# Shaping a minibinder against a herring ribonuclease H-like protein

An arginine stands out on one strand of this site, offering both a positive charge and a long hydrocarbon stem, with helices and a tyrosine-bearing loop nearby. The target is a ribonuclease H-like protein from Clupea harengus, possibly a single domain of it, and the binder has 67 residues. Nothing here is measured: structures and effects on binding alike are a model's predictions.

Target sequence: MLDNAEIFVGTEPIPDGRAVFVDGSSFMRDGERLTGWAAVGDGKVLRAGKLYKGGAQVAELVAVTNALQLALHSNVPVNIFTDSAYAYHSTHTWGPVWKSRNFTTAAGAPIAHKAEIITLSETLTHLTPSKCSVIKITGHSEQTKDALAQESKQLTVTWRFFLRTSHFERQN

Starting binder: MSLRFERLGDNVFEVTVDDDRRGVVTLEPVELEGQPLLRIRYEETESYIPADASEEEVADVLRQLLR

A model of the two together, with the target as the first chain:
């Protein structure tokens, strides 16, 4: 139980909220790690990126953080869907505890991904549960009848493919 | 954080953060599956946002890349 923990974002979907789906992935290709993340909604990419370092967990943290930043600038409530237990619990459970311990483990060592967790934690302080929720989805929830959820989920797969191919999309 | 830009080319800018020159950023129009995007690159890191993103959103991304 977290004593005196502030709650910045909810865990359940806000009615009529804008849906944003986030994904992070990391692949090895020719001895090089390719890591990227995306936030998609309304059938399009809202924000995405490629990372120089870090694995899938870092990518998931960055994705959620960027989706939170999108929520900060939104004039409607935002529902952020992640399939990452790591990102979900970093947001709702472990983040507040780590912040109270100056981002150290129970044994006193620095937490993993400290810089990314600090950025996530700082971003959260600007939000309220009426404006934003971060929601955990599973494999079964990916088969929901919600057409918007399916469309946005398919775009995260497209982004994963783009990251893997490193194809240019530049048109002069 | 105070951002200042000097255009070096069509899509290429030198960026100064709080009077500290941080090097080169590119802001390049690109397209993914019919969606126009803006690719923002700094060193080996890249971000993509909608091509019609606000100046505030572009600044948010730049601040992340330049940290």
């Amino acid at each position: 139980m977290l004593d005196n923990a502030e709650i910045f974002v909810g865990t359940e979907p806000i009615p009529d909220g804008r849906a944003v789906f986030v994904d992070g992935s990391s692949f090895m290709r020719d001895g090089e790690r390719l890591t990227g993340w995306a936030a998609v909604g309304d059938g399009k990419v809202l924000r995405a990126g490629k990372l120089y370092k870090g694995g899938a967990q870092v990518a998931e943290l960055v994705a959620v953080t960027n989706a939170l930043q999108l929520a900060l600038h939104s004039n409607v409530p935002v529902n952020i869907f992640t399939d990452s237990a790591y990102a979900y619990h970093s947001t709702h459970t472990w983040g507040p505890v780590w912040k109270s311990r100056n981002f150290t483990t129970a044994a006193g060592a620095p937490i993993a991904h400290k810089a990314e967790i600090i950025t996530l934690s700082e971003t959260l302080t600007h939000l309220t549960p009426s404006k934003c929720s971060v929601i955990k989805i599973t494999g079964h929830s990916e088969q929901t009848k919600d057409a918007l959820a399916q469309e946005s989920k398919q775009l995260t797969v497209t982004w994963r493919f783009f990251l893997r191919t490193s194809h240019f999309e530049r048109q002069n | 954080m105070s951002l200042r830009f000097e255009r070096l080319g069509d899509n290429v800018f030198e960026v100064t953060v709080d009077d500290d020159r941080r090097g080169v950023v590119t802001l390049e129009p690109v397209e993914l599956e019919g969606q126009p995007l803006l690719r923002i690159r700094y060193e080996e890191t890249e971000s993509y946002i909608p091509a019609d993103a606000s100046e505030e959103e572009v600044a948010d991304v730049l601040r992340q890349l330049l940290r």

The binder's fifth strand pairs with the target, its E46 and Y48 forming backbone hydrogen bonds with target K50 and A48. Binder I49 and V61 rest against the arginine, R47, while the binder's helix reaches target N66, Q69 and H73. Each candidate is made from the incumbent, the best design so far, and its swaps carry forward only if it takes over.

## 1. E44R

With E44R, the modelled interaction gets stronger, and the candidate becomes the incumbent. This binder loop residue lies against target Y52 before and after. The pose shifts, and the binder loses its R39 salt bridge to target E169 and its E56 contacts with target H73, so the contacts leave the gain unexplained.

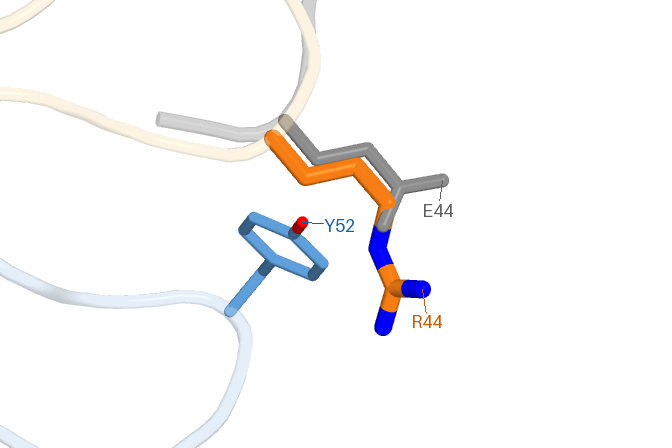
E44R beside target Y52, with the old side chain gray, the new one orange and the target blue. Dashes in these pictures mark polar contacts in a single prediction; the text follows the consensus of the predictions, so the two can differ.

## 2. L32F/Q35L/R44E

L32F/Q35L/R44E makes the modelled interaction far weaker. No reliable pose emerges. In the incumbent, binder L32 meets target F161, and Q35 hydrogen-bonds to the backbone of target V45, which a leucine side chain cannot do. That may contribute, alongside the reversal of E44R.

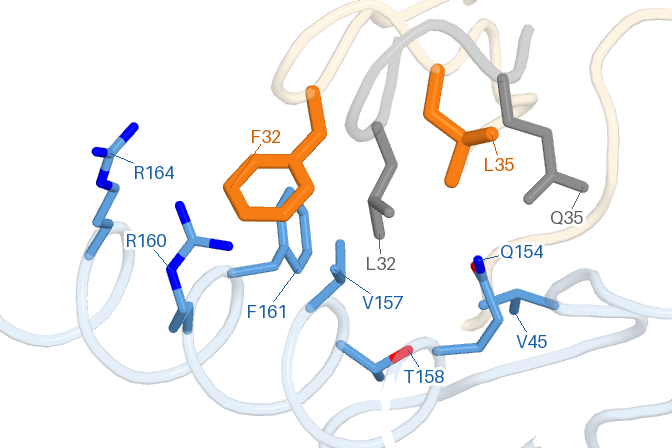
L32F and Q35L among target residues including V45 and F161.

## 3. P50L

P50L leaves the modelled interaction about the same and is not kept. Proline and leucine both sit against target L46 from the binder's fifth strand, suggesting that either nonpolar side chain serves.

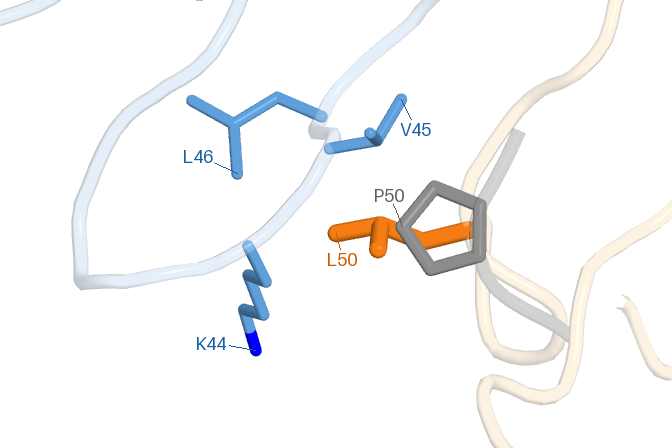
P50L beside target K44, V45 and L46.

## 4. L37I

After L37I, the modelled interaction gets weaker. Leucine on the binder's fourth strand only grazes target V45, and isoleucine makes no lasting contact. Branching nearer the backbone may disturb local packing, but so faint a contact explains little.

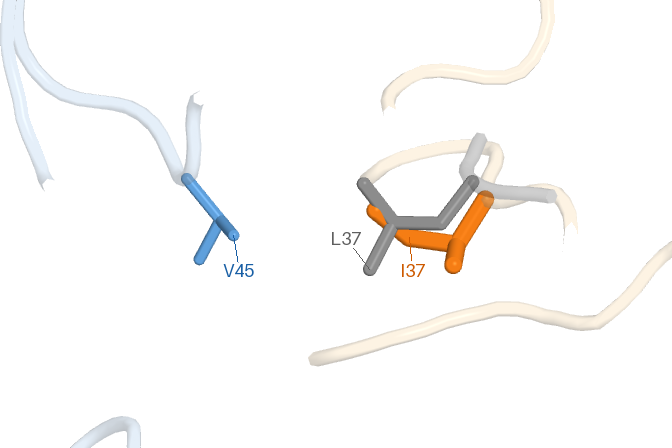
L37I beside target V45.

## 5. Q35R/T45G/Y48E

Q35R/T45G/Y48E gives a much weaker modelled interaction. The binder can no longer be placed with confidence. Its Y48 had lain against target A48, F161 and F162, nonpolar company that should suit glutamate poorly. Glycine may also loosen the pairing strand, and no swap can be singled out.

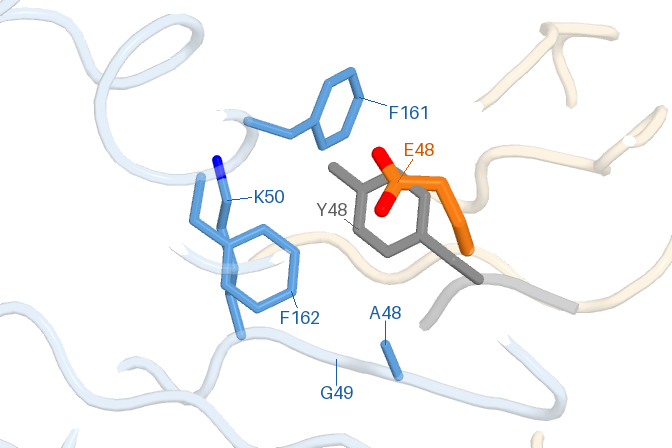
Y48E laid onto the incumbent's pose, near target A48, F161 and F162.

## 6. L32P/T45F/D60T

The modelled interaction gets far weaker with L32P/T45F/D60T. Binder P32 still meets target F161, F45 brushes target Y52, and T60 keeps the hydrogen bond to target H73 but no longer packs against it. These modest changes hardly explain the drop, though proline may distort the third strand.

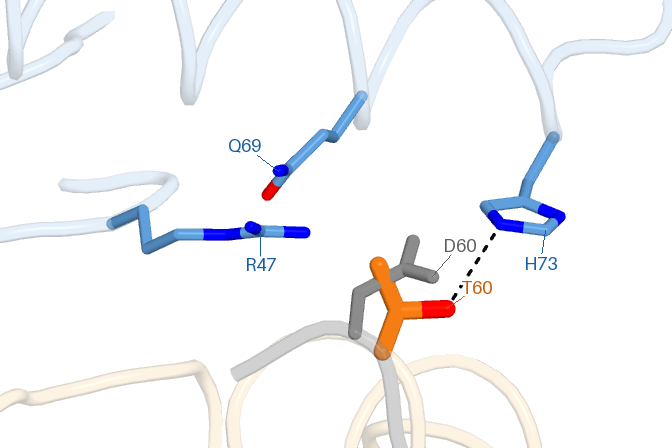
D60T with target R47, Q69 and H73.

## 7. L32I/V61L/R67K

L32I/V61L/R67K weakens the modelled interaction. Binder I32 and L61 retain their target partners, F161 and R47, but the pose shifts: binder I49 leaves R47, and Q64 loses its hydrogen bond to target N66. Even conservative swaps can apparently unsettle their neighbours.

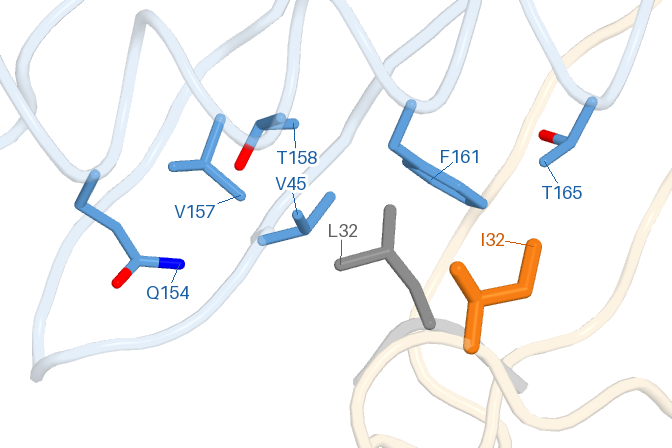
L32I among target residues including V45, V157 and F161.

## 8. E33R/T45N/I49L

E33R/T45N/I49L strengthens the modelled interaction, and all three swaps carry forward. Where threonine only skimmed the target, binder N45 hydrogen-bonds to the backbone of target Y52, and binder R44 gains a hydrogen bond to that residue too. Binder L49 stays against target R47, while position 33 loses target V157. The new bonds are a plausible cause, although no swap is tested alone.

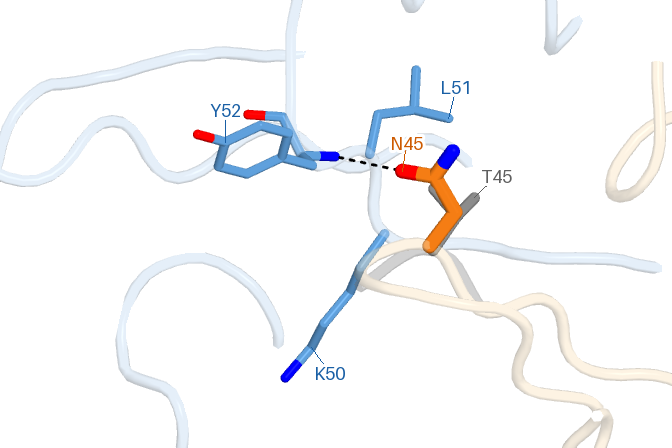
T45N beside target K50, L51 and Y52.

## 9. D60L

Under D60L the modelled interaction holds roughly steady, so the incumbent stays. This binder helix position gives up a salt bridge to target R47 and a hydrogen bond to target H73. Binder E57 now pairs with R47, which may compensate.

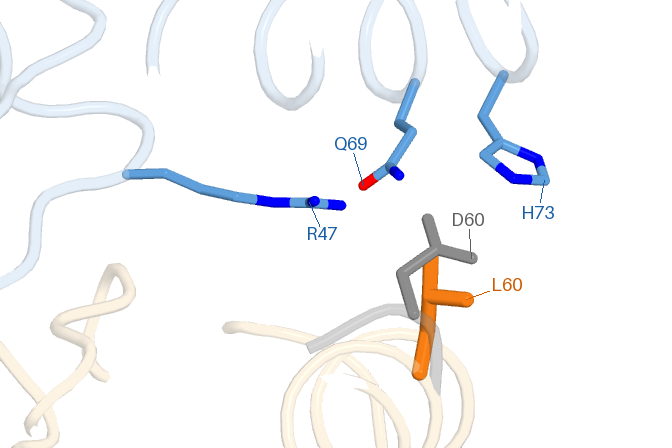
D60L with target R47, Q69 and H73.

## 10. P29M/Y48M/R67L

With P29M/Y48M/R67L, the modelled interaction gets weaker. Binder M48 keeps the backbone hydrogen bond but lacks tyrosine's packing against target A48 and F168. The pose shifts, and binder L32 and L49 lose contacts too. The missing ring is a reasonable suspect, since the other swapped residues had only glancing contacts.

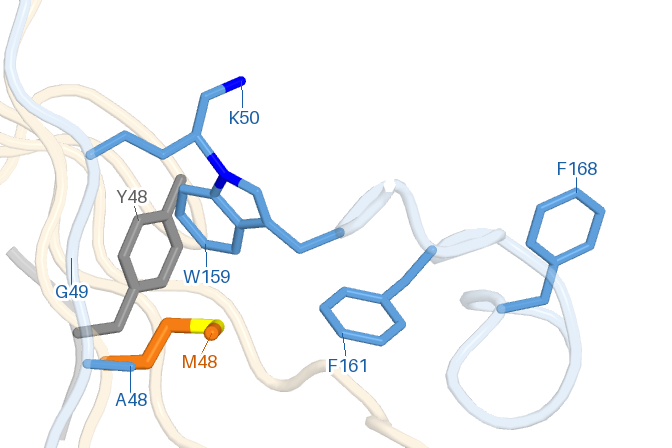
Y48M among target residues including A48, F161 and F168.

## 11. E46F

E46F makes the modelled interaction much weaker. The binder's strand keeps both its backbone bond and its packing with target K50, so the contacts say little about why. Glutamate may complement the lysine's positive charge in a way that phenylalanine cannot, even without a salt bridge.

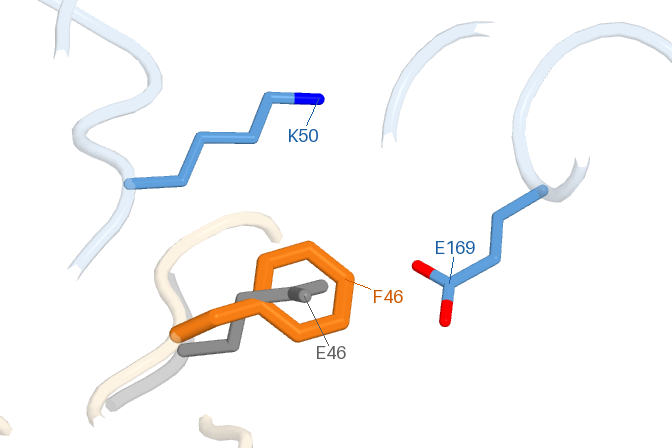
E46F with target K50 and E169.

## 12. R22A

The modelled interaction gets stronger with R22A, which joins the incumbent. Neither side chain at this position on the binder's third strand makes lasting contact with the target. An indirect effect on fold or overall charge is possible, but the contacts offer no explanation.

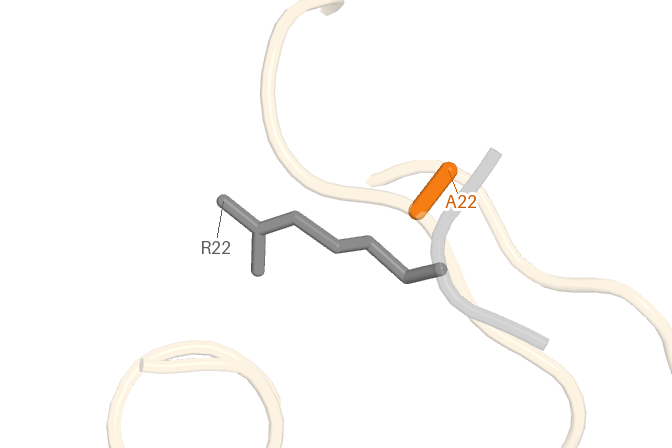
R22A, with the old binder laid onto the new pose and no target residue close enough to draw.

## 13. R33K

R33K brings no real change in the modelled interaction and is set aside. The binder loop keeps its positive charge, trading a faint touch on target F161 for packing against target T158.

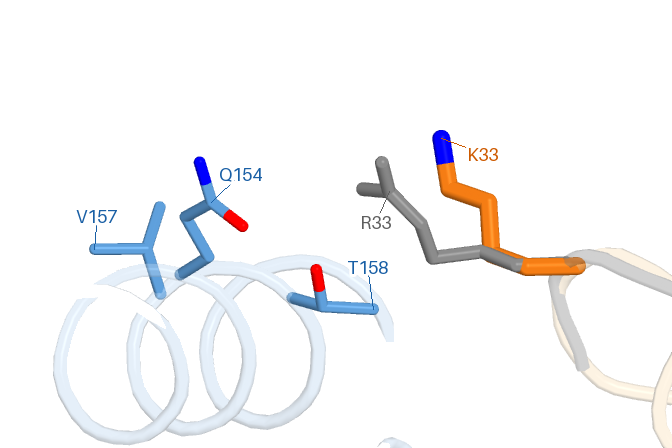
R33K near target Q154, V157 and T158.

## 14. R41Y

After R41Y, the modelled interaction is much as before, and arginine stays. Neither residue engages the target consistently from this spot on the binder's fourth strand, which fits the result.

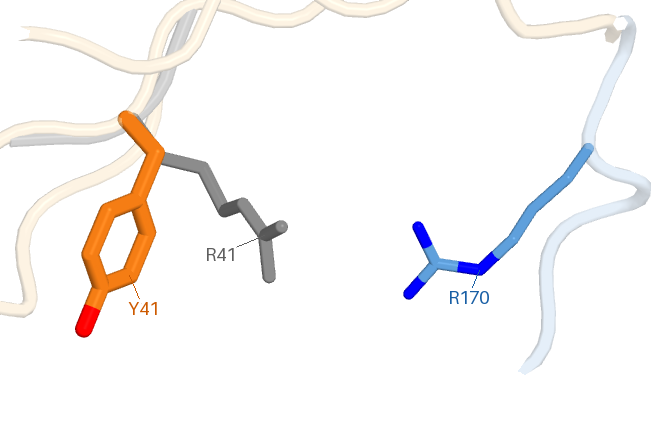
R41Y with target R170.

## 15. R39V

R39V leaves the modelled interaction essentially level and is not adopted. Binder R39, whose starting salt bridge is already gone, merely brushes target S166. Valine drops that contact at no apparent cost.

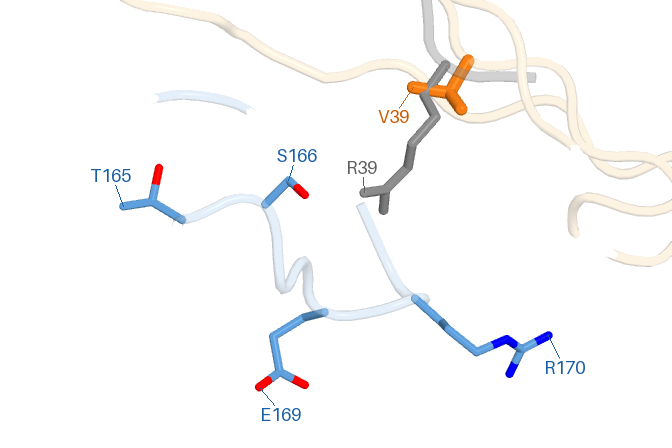
R39V near target T165, S166, E169 and R170.

## 16. L37M/Y48K/L49N

With L37M/Y48K/L49N, the modelled interaction becomes far weaker. No dependable pose remains. In the incumbent, binder Y48 lies against target A48 and F162, and L49 against target R47. Charged and polar replacements probably spoil that packing, though L37M may contribute.

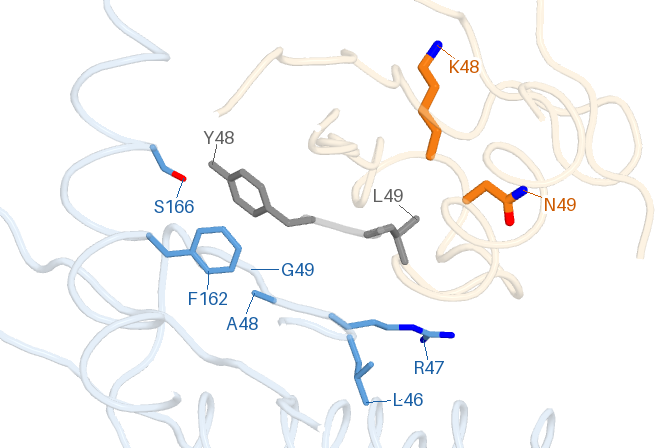
Y48K and L49N laid onto the incumbent's pose, near target R47, A48 and F162.

## 17. P50H

P50H weakens the modelled interaction. Histidine only grazes target V45 and L46, and neighbouring binder L49 loses target R47. Since leucine is tolerated at position 50, histidine's polarity or shape seems a likelier cause than the loss of proline itself.

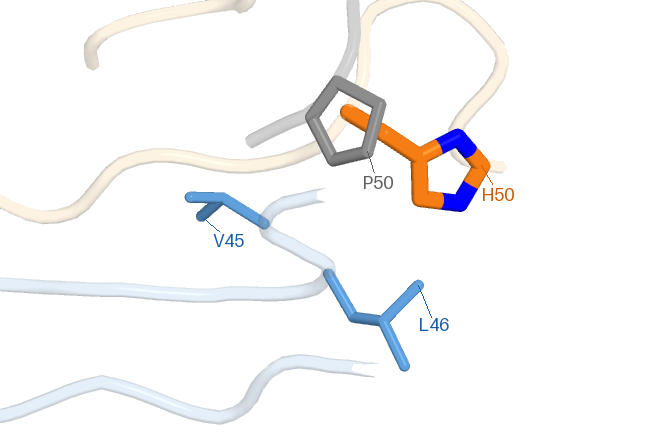
P50H beside target V45 and L46.

## 18. V30G/D60K/R67A

V30G/D60K/R67A yields a far weaker modelled interaction. Binder K60 still hydrogen-bonds to target H73, but the salt bridge to target R47 disappears. Neutral leucine is tolerated here, so repulsion between like charges may matter more than the lost bridge. Glycine in the binder's third strand could also be responsible.

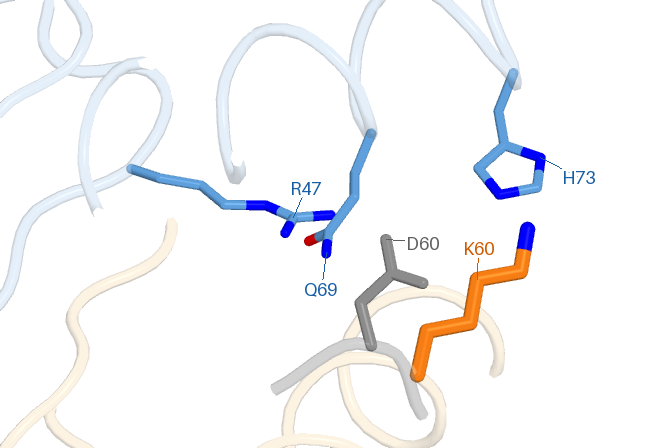
D60K with target R47, Q69 and H73.

## 19. Q35E/R39N/Y48S

The modelled interaction gets much weaker with Q35E/R39N/Y48S. Binder E35 lacks glutamine's hydrogen bond to the backbone of target V45. Binder S48 preserves strand pairing but loses the packing against target A48 and F162, and binder L32 and L49 also lose contacts. Position 39 tolerates valine, so suspicion falls mainly on the other swaps.

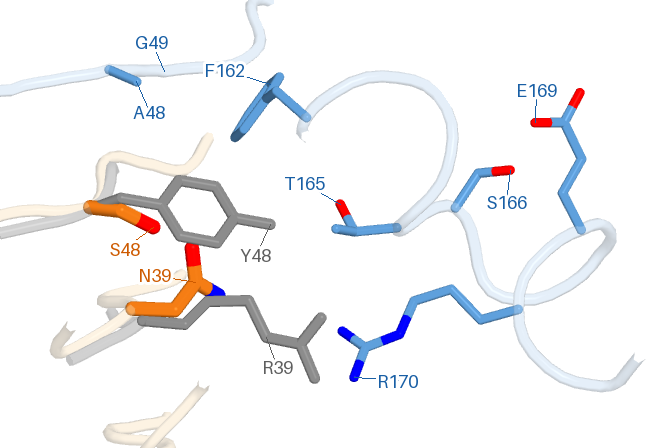
Y48S and R39N among target residues including A48, F162 and S166.

## The final design

The best design is candidate 12, carrying R22A/E33R/E44R/T45N/I49L. Its modelled interaction is far stronger than that of the starting binder, and its interface is predicted with confidence.

Final binder: MSLRFERLGDNVFEVTVDDDRAGVVTLEPVELRGQPLLRIRYERNESYLPADASEEEVADVLRQLLR

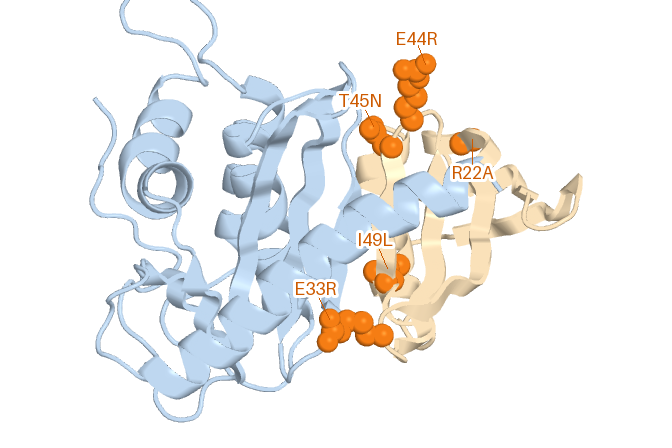
The final complex, with the target pale blue, the binder pale orange and side chains that differ from the start as orange spheres.

## What this target wants

The predictions favor a binder strand paired through its backbone with target A48 and K50. Along that strand they prefer glutamate at 46, tyrosine at 48 against target A48 and F162, an aliphatic residue at 49 against target R47, and proline or leucine at 50 against target L46. Backbone pairing alone seems insufficient, since it survives in several candidates predicted to bind more weakly.

Around the strand, the favored binder has R44 and N45 hydrogen-bonding to target Y52, Q35 bonding to the backbone of target V45, and L32 against target F161 and F162. Its helix sets V61 against target R47 and offers the polar D60 and Q64 to target N66, Q69 and H73, although leucine is tolerated at 60. Alanine at 22 and leucine at 37 are preferred for reasons that remain unclear.

The predictions argue against phenylalanine at 46, histidine at 50 and isoleucine at 37. With less certainty, because the swaps come in groups, they also discourage removing the ring at 48, replacing glutamine at 35, placing a positive charge at 60, and introducing glycine or proline into the interface strands.